Substitutions in a nanobody designed against archaeal uS19

The target was the small ribosomal subunit protein uS19 from Archaea.

Target sequence: MTNEENLEVEVRKKEQTFRGKTLEELKALDVREFANLLSSNRKRNVLRNFQEHEKFLSLVKKRTKKPIRTHKRDMVILPGLVGLKINIYNGKEFVSTEITFEMLGHKFGEFAVTRTKTKHSKEEKAGKNKKEVKK

Starting nanobody, numbered sequentially along the chain: EVQLVESGGGLVQPGGSLRLSCAASGFSVLLYNLSWVRQAPGKGLEWIGRIPVWEPITYNPSLKSLVTISRDNSKNTLYLQMNSLRAEDTATYYCARVRGVSRGLGDIWGQGTTVTVSS

Predicted starting complex, target first:
């Protein structure tokens, strides 16, 4: 048993902050209180999706061995999810993603990208050509 | 309408057990931090336990061996199981919706349910 490994983990957790709060402090908040730390757009997202958050939290708290899966790519990542592996649908398959502290406040879909190649048409967009660059 | 309603109080003999309920309406008990609190006659409020969204339930250390808090999400209800009741446990028992790290004060309180422990 090595104390160096445990100390290293503790130091990293204590140094990470979100809007001036550690993970422990963020977990003391309820969902609405955490949403108040987000940008107006993300705060609105959380508050409008309260029912979906309730359903998802019920699934997570059941302590099942089944994988945690979600199709809700636009759901905001909440503090209690850090450390969990969540399978996020990308339109074709579920992408297994471990939720880290840095992902707080982002949406699930940012971490389960679709496999869509950027179409390389000849440069345009300047209005001179019919060729367009699309995402 | 946001509301908390406690029930299950009554007269019980010393050494007895009682389970109190706190039914929430207008919000989900899964998404908010909640507390059980009691007030004995002529005394101030005494915190019993806190039920946070993300963390395990925490208890007042002096009461931890006597009480158990649980949650039934399908009924949107909290429970307070009390065992080995004594006369000093006579009080009005409240549940409250509380703010996280700010002050811990309840913004929504129930009407309370009265427990009397007497021979």
């Amino acid at each position: 048993m090595t104390n160096e490994e445990n100390l290293e983990v503790e130091v990293r957790k204590k140094e990470q902050t979100f809007r001036g709060k550690t993970l422990e402090e963020l977990k003391a908040l309820d969902v609405r209180e955490f949403a108040n730390l987000l940008s107006s757009n993300r705060k609105r997202n959380v508050l409008r999706n309260f029912q979906e958050h309730e359903k998802f939290l019920s699934l997570v708290k059941k302590r099942t061995k089944k994988p945690i899966r979600t199709h809700k790519r636009d759901m905001v990542i909440l503090p209690g999810l850090v450390g969990l592996k969540i399978n996020i649908y990308n339109g074709k398959e579920f992408v297994s993603t471990e939720i880290t502290f840095e992902m707080l406040g982002h949406k699930f879909g940012e971490f389960a990208v679709t496999r869509t190649k950027t179409k390389h048409s000849k440069e345009e967009k300047a209005g001179k050509n019919k060729k367009e660059v699309k995402k | 309408e946001v509301q908390l309603v406690e029930s299950g109080g009554g007269l019980v003999q010393p050494g007895g057990s009682l389970r109190l309920s706190c039914a929430a309406s207008g919000f989900s008990v899964l998404l908010y931090n909640l507390s059980w609190v009691r007030q004995a006659p002529g005394k101030g409020l005494e915190w019993i336990g806190r039920i946070p969204v993300w963390e395990p339930i925490t208890y007042n250390p002096s009461l931890k061996s006597l009480v158990t808090i649980s949650r039934d999400n399908s009924k949107n209800t909290l429970y307070l199981q009390m065992n080995s009741l004594r006369a000093e446990d006579t009080a009005t028992y409240y549940c409250a919706r509380v703010r996280g790290v700010s002050r811990g004060l309840g913004d929504i309180w129930g009407q309370g349910t009265t427990v009397t422990v007497s021979s």

All structures and binding outcomes described here were computed, not measured.

The first variant carried Y32F in CDR1, where the tyrosine lay against target D30 and hydrogen-bonded to target R32. It scored above the starting design and became the current lead. The phenylalanine lost the hydrogen bond but touched target D30, R32 and F50, suggesting that ring packing mattered more here than the hydroxyl.

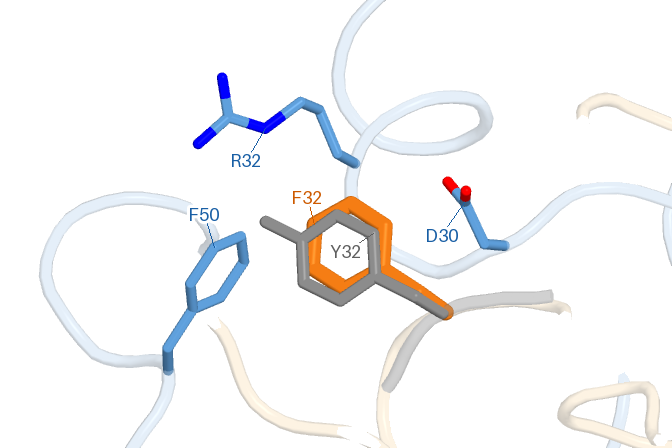
Y32F, with the old side chain in gray, the new one in orange, and target D30, R32 and F50 in blue. The close-ups each come from a single predicted structure, whose polar contacts are dashed; the text goes by what most predictions agree on, which may be fewer bonds.

N33H changed the next CDR1 residue, an asparagine hydrogen-bonded to the backbone of target A28. The variant ranked far worse than the current lead. No reliable binding pose emerged, perhaps because the larger ring could not meet that backbone as the amide had.

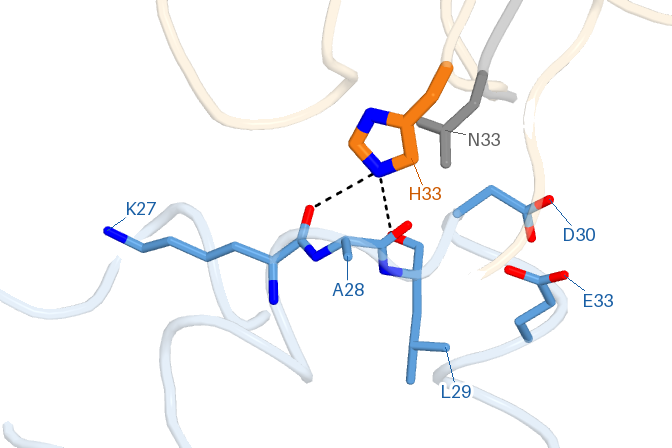
N33H beside target K27, A28, L29, D30 and E33.

S28K replaced a CDR1 serine that hydrogen-bonded to target E54. This was a far poorer predicted binder. The lysine rested against E54 without a hydrogen bond or salt bridge, so the opposite charges apparently did little to repay the cost of confining a long, flexible side chain.

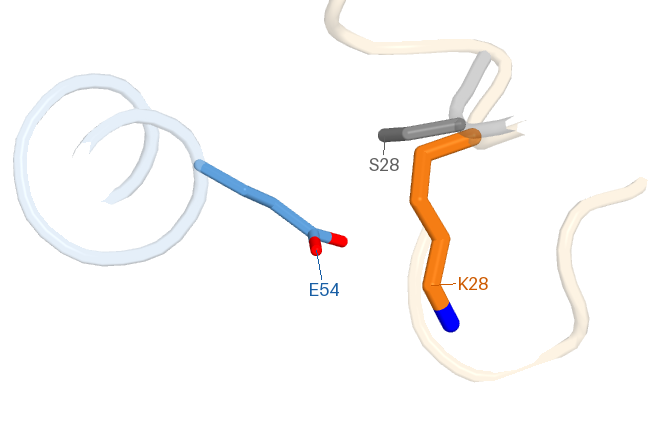
S28K beside target E54.

N33S put a smaller polar residue in place of the asparagine bonded to target A28. It scored far below the current lead and could not be placed with confidence. Serine can form hydrogen bonds, but it may have been too short to make this one.

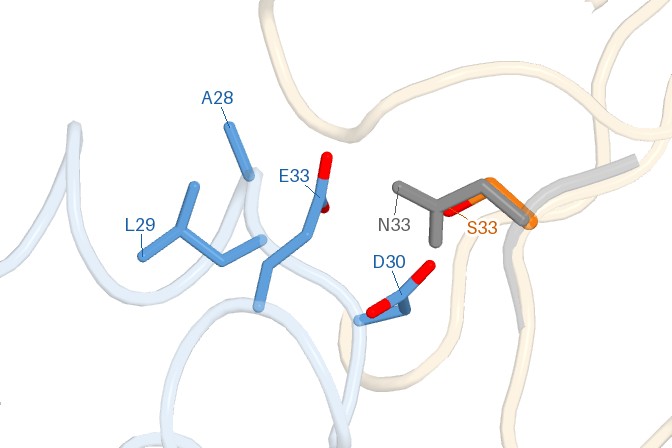
N33S laid onto the earlier pose, with target A28, L29, D30 and E33.

W54F and E55G came together in CDR2. The tryptophan had nestled against target K27, L57, L78, P79 and G80, while the glutamate touched K27. The pair ranked worse and was not kept. The phenylalanine retained most of those contacts, losing target L57 and adding L29, D30 and V31, while the glycine made no lasting contact. A smaller ring may have filled this largely nonpolar site less well, though either substitution could have contributed.

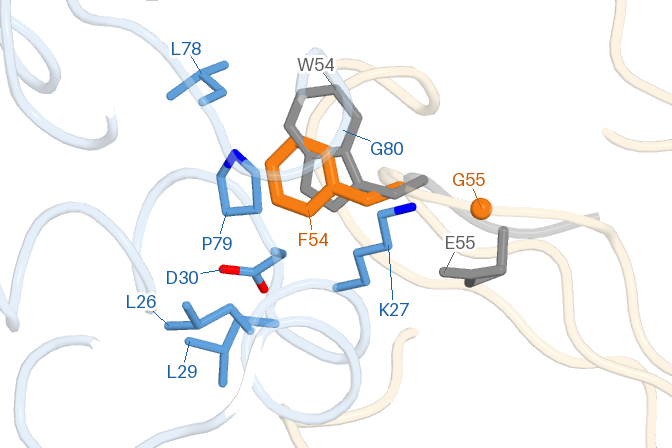
W54F and E55G with target residues including K27, L29, L78 and P79.

S28R and L30G altered two CDR1 residues: the serine bonded to target E54, and a leucine lying along target helix residues E54, L57, S58 and K61. The result was a far poorer predicted binder, with an uncertain pose. Glycine removed a nonpolar side chain and may have loosened the loop, but its effect could not be separated from the arginine's.

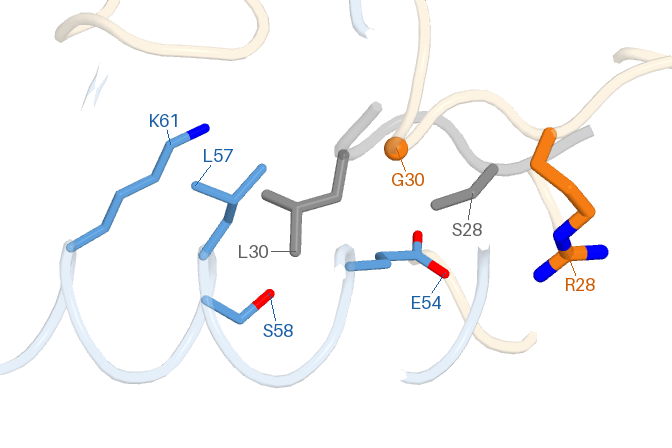
S28R and L30G beside target E54, L57, S58 and K61.

F32D and W54E replaced the ring touching target D30, R32 and F50 and the ring seated by target L57 and the L78–G80 stretch. This variant ranked far worse, and its placement was unreliable. Carboxylates are costly to remove from water and were probably poor replacements for broad aromatic surfaces, although neither substitution was tested alone.

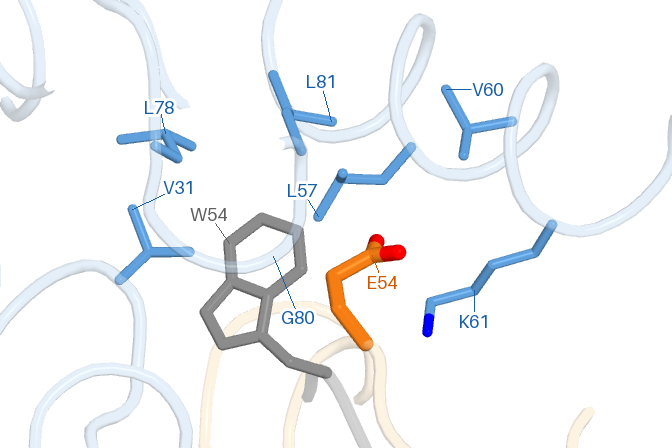
W54E laid onto the earlier pose, with target residues including V31, L57, K61 and L78.

N33Y exchanged the asparagine bonded to target A28 for a large aromatic residue. It fell far below the current lead, with no dependable pose. Since histidine, serine and tyrosine all fared badly, the position seemed to need asparagine's particular length and hydrogen-bonding geometry.

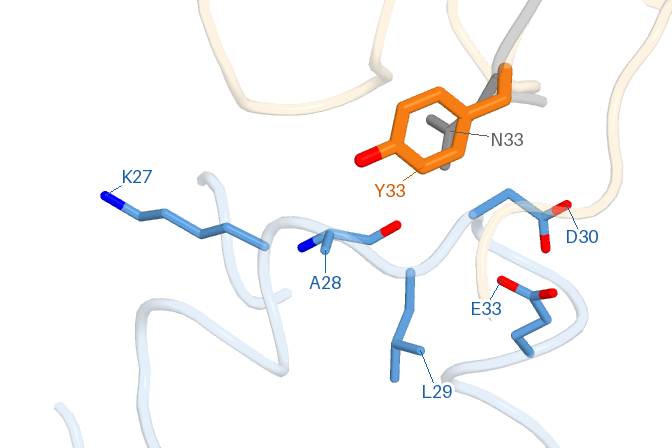
N33Y beside target K27, A28, L29, D30 and E33.

W54K placed a lysine where tryptophan had contacted target K27, L57, L78, P79 and G80. The variant was a far poorer predicted binder. The nanobody adopted a different pose, in which the lysine had no stable target contact. A narrow, charged chain presumably could not replace the indole against this mostly nonpolar surface.

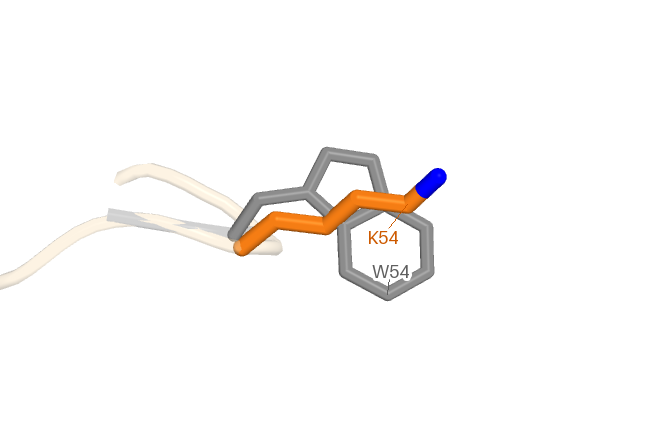
W54K with the old binder laid onto the new pose and no target residue near enough to draw.

L30H and F32L changed the leucine along the target's E54–K61 helix and the phenylalanine against target D30, R32 and F50. Together they ranked far worse. The pose shifted, leaving the histidine only grazing target F50 and E54 and the new leucine touching D30 alone. Binder W54 gained a hydrogen bond to the backbone of target K27, which apparently did not offset the lost CDR1 packing.

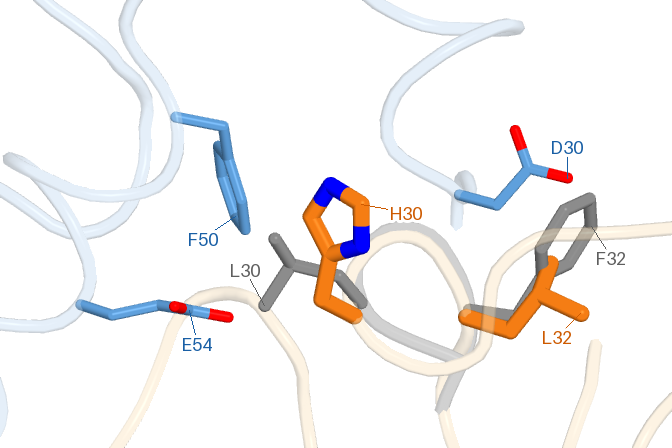
L30H and F32L with target D30, F50 and E54, the old binder laid onto the new pose.

L31S in CDR1 was paired with V101I in CDR3. The leucine had contacted target V31, F50, H53 and E54 and shared a backbone-to-backbone hydrogen bond with V31, whereas the valine only brushed target A28. The variant scored far below the current lead and gave no trustworthy pose. Losing the well-packed leucine seemed the likelier cause, but no variant isolated it.

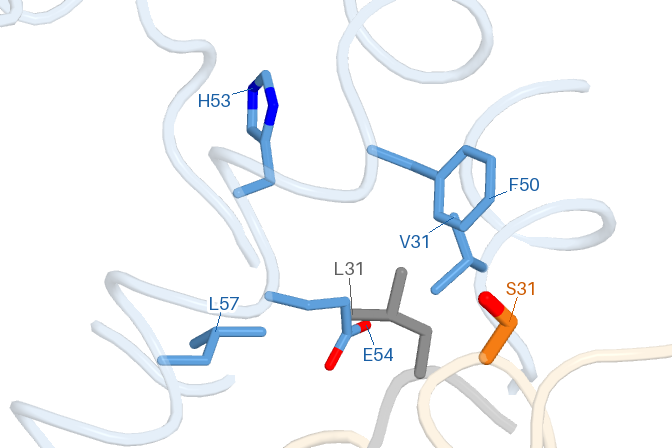
L31S among target V31, F50, H53, E54 and L57.

W54N put a small amide in place of the indole between target K27, L57 and the L78–G80 stretch. It ranked far worse, and the complex could not be modelled with confidence. Asparagine is neutral, so the trouble with replacing tryptophan probably went beyond charge to the loss of nonpolar bulk.

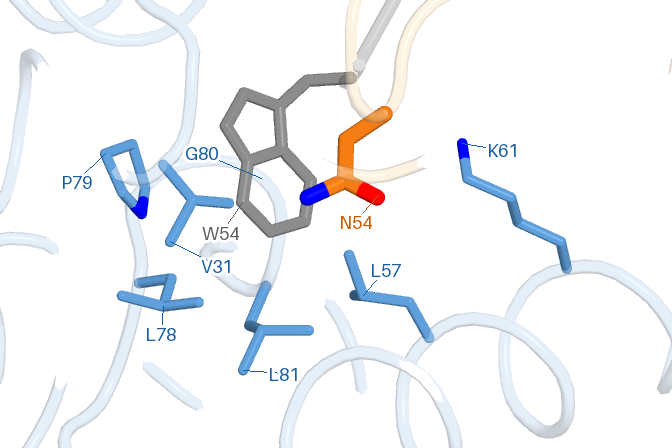
W54N laid onto the earlier pose, with target residues including L57, L78, P79 and G80.

S102G removed a CDR3 side chain that had no persistent target contact. The variant ranked about level with the current lead, which stayed in place. The glycine also made no lasting contact, although binder V101 now rested on target A28. Position 102 seemed to contribute little to the interface.

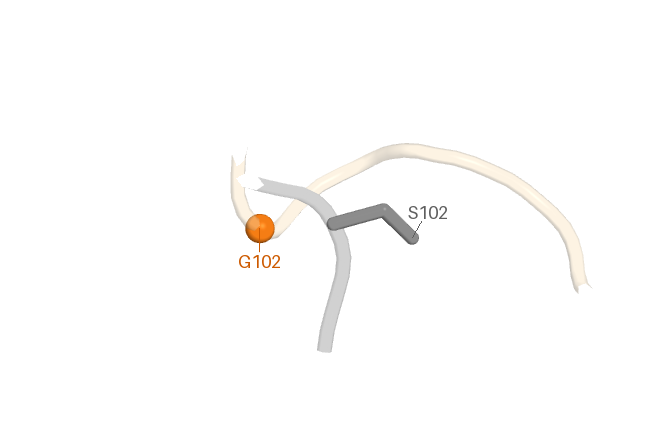
S102G, with no target residue near enough to draw.

V98K and G100A also lay in CDR3, where the valine just reached target D30 and the glycine's backbone hydrogen-bonded to target E33. This was a better predicted binder, and both substitutions joined Y32F in the current lead. The lysine likewise only skimmed D30, while the alanine kept the E33 bond and added contact with target L29. Binder V101 gained a backbone hydrogen bond to target E33, and binder R99 traded its salt bridge with E33 for packing. The added methyl may have helped to seat the loop, but the credit belonged to the pair.

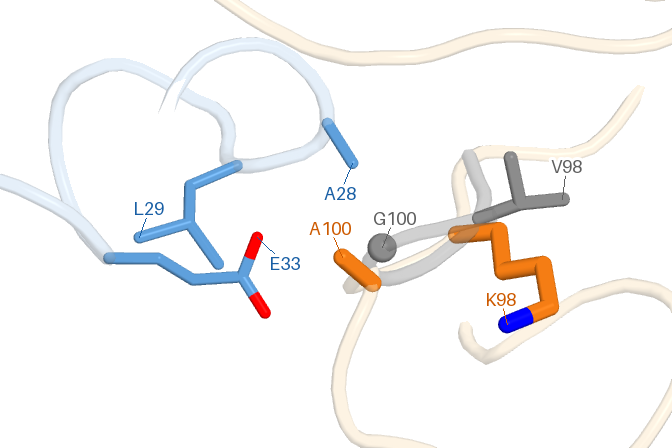
V98K and G100A with target A28, L29 and E33.

S28Y introduced a ring where the serine touched and hydrogen-bonded to target E54. It scored far above the current lead and took its place. The tyrosine spread across target F50, Q51 and E54, and binder L30 picked up contact with target L57. Both tyrosine and lysine had given up the serine's hydrogen bond, so the difference between them probably lay in the ring's broader coverage of the helix.

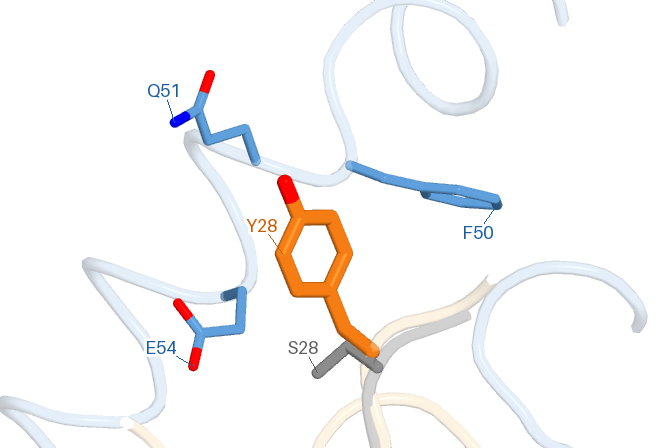
S28Y beside target F50, Q51 and E54.

W54F was then made alone, shrinking the ring that met target K27, L57, L78, P79 and G80. The variant ranked far worse than the current lead and had no reliable pose. Aromatic character alone was apparently not enough at this site. The contacts did not explain why the drop exceeded that of W54F with E55G in the earlier background.

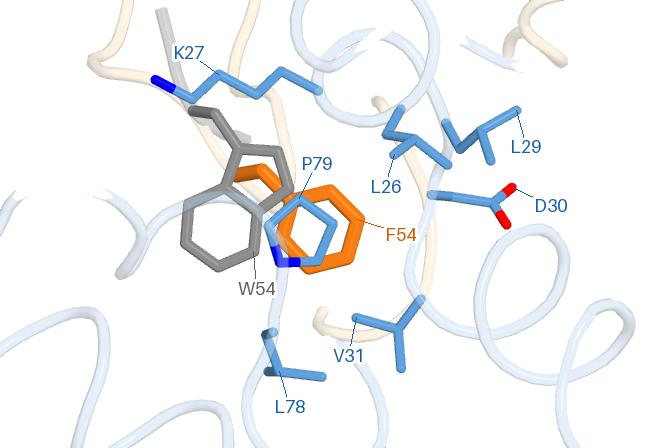
W54F with target residues including K27, V31, L78 and P79.

F32S substituted serine for the ring lying against target D30, R32 and F50. A far poorer predicted binder resulted, with no well-defined placement. This supported the inference that position 32 depended on aromatic packing, which a small polar group could not supply.

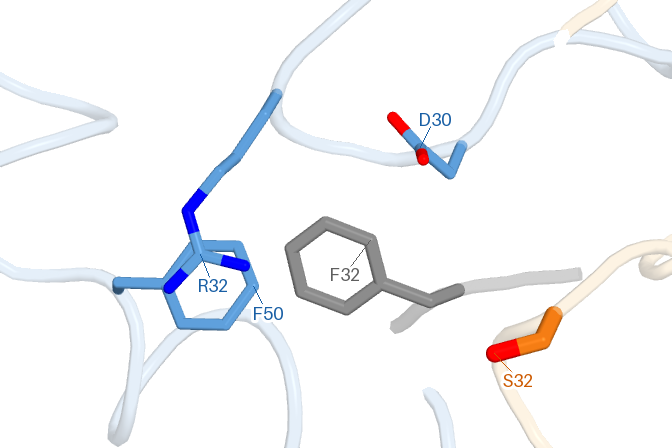
F32S beside target D30, R32 and F50.

The best design overall carried S28Y, Y32F, V98K and G100A. It ranked far better than the starting nanobody, and its interface was predicted with confidence.

Final sequence: EVQLVESGGGLVQPGGSLRLSCAASGFYVLLFNLSWVRQAPGKGLEWIGRIPVWEPITYNPSLKSLVTISRDNSKNTLYLQMNSLRAEDTATYYCARKRAVSRGLGDIWGQGTTVTVSS

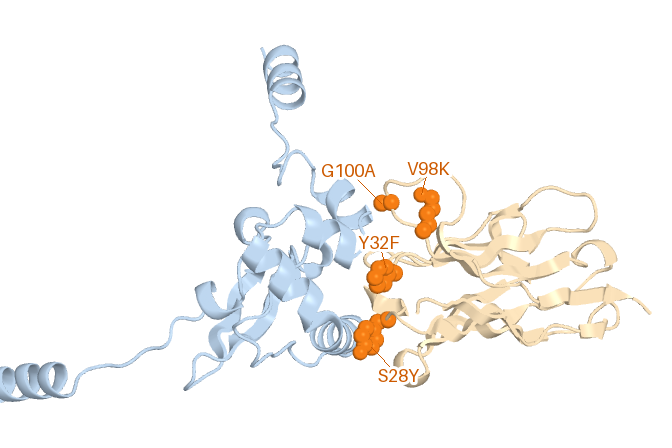
The final complex, with the target in pale blue, the binder in pale orange and the side chains that differ from the start as orange spheres.

The predictions favored a binder that gripped uS19 mainly through nonpolar side chains in CDR1 and CDR2. Binder Y28, L30 and L31 covered the target's helical surface from F50 to K61, binder F32 lay against target D30, R32 and F50, and binder W54 occupied the site by target L57 and L78–G80. Hydrogen bonds involving backbone atoms complemented this packing, joining binder L31 to target V31, binder N33 to target A28, and CDR3 to target E33. In that loop, K98 and A100 were favored as a pair, while position 102 accepted serine or glycine.

The predictions disfavored every tested replacement of binder N33 or W54, positive charge at position 28, and loss of the ring at position 32. They also argued for keeping the leucines at 30 and 31, though that evidence came only from paired substitutions.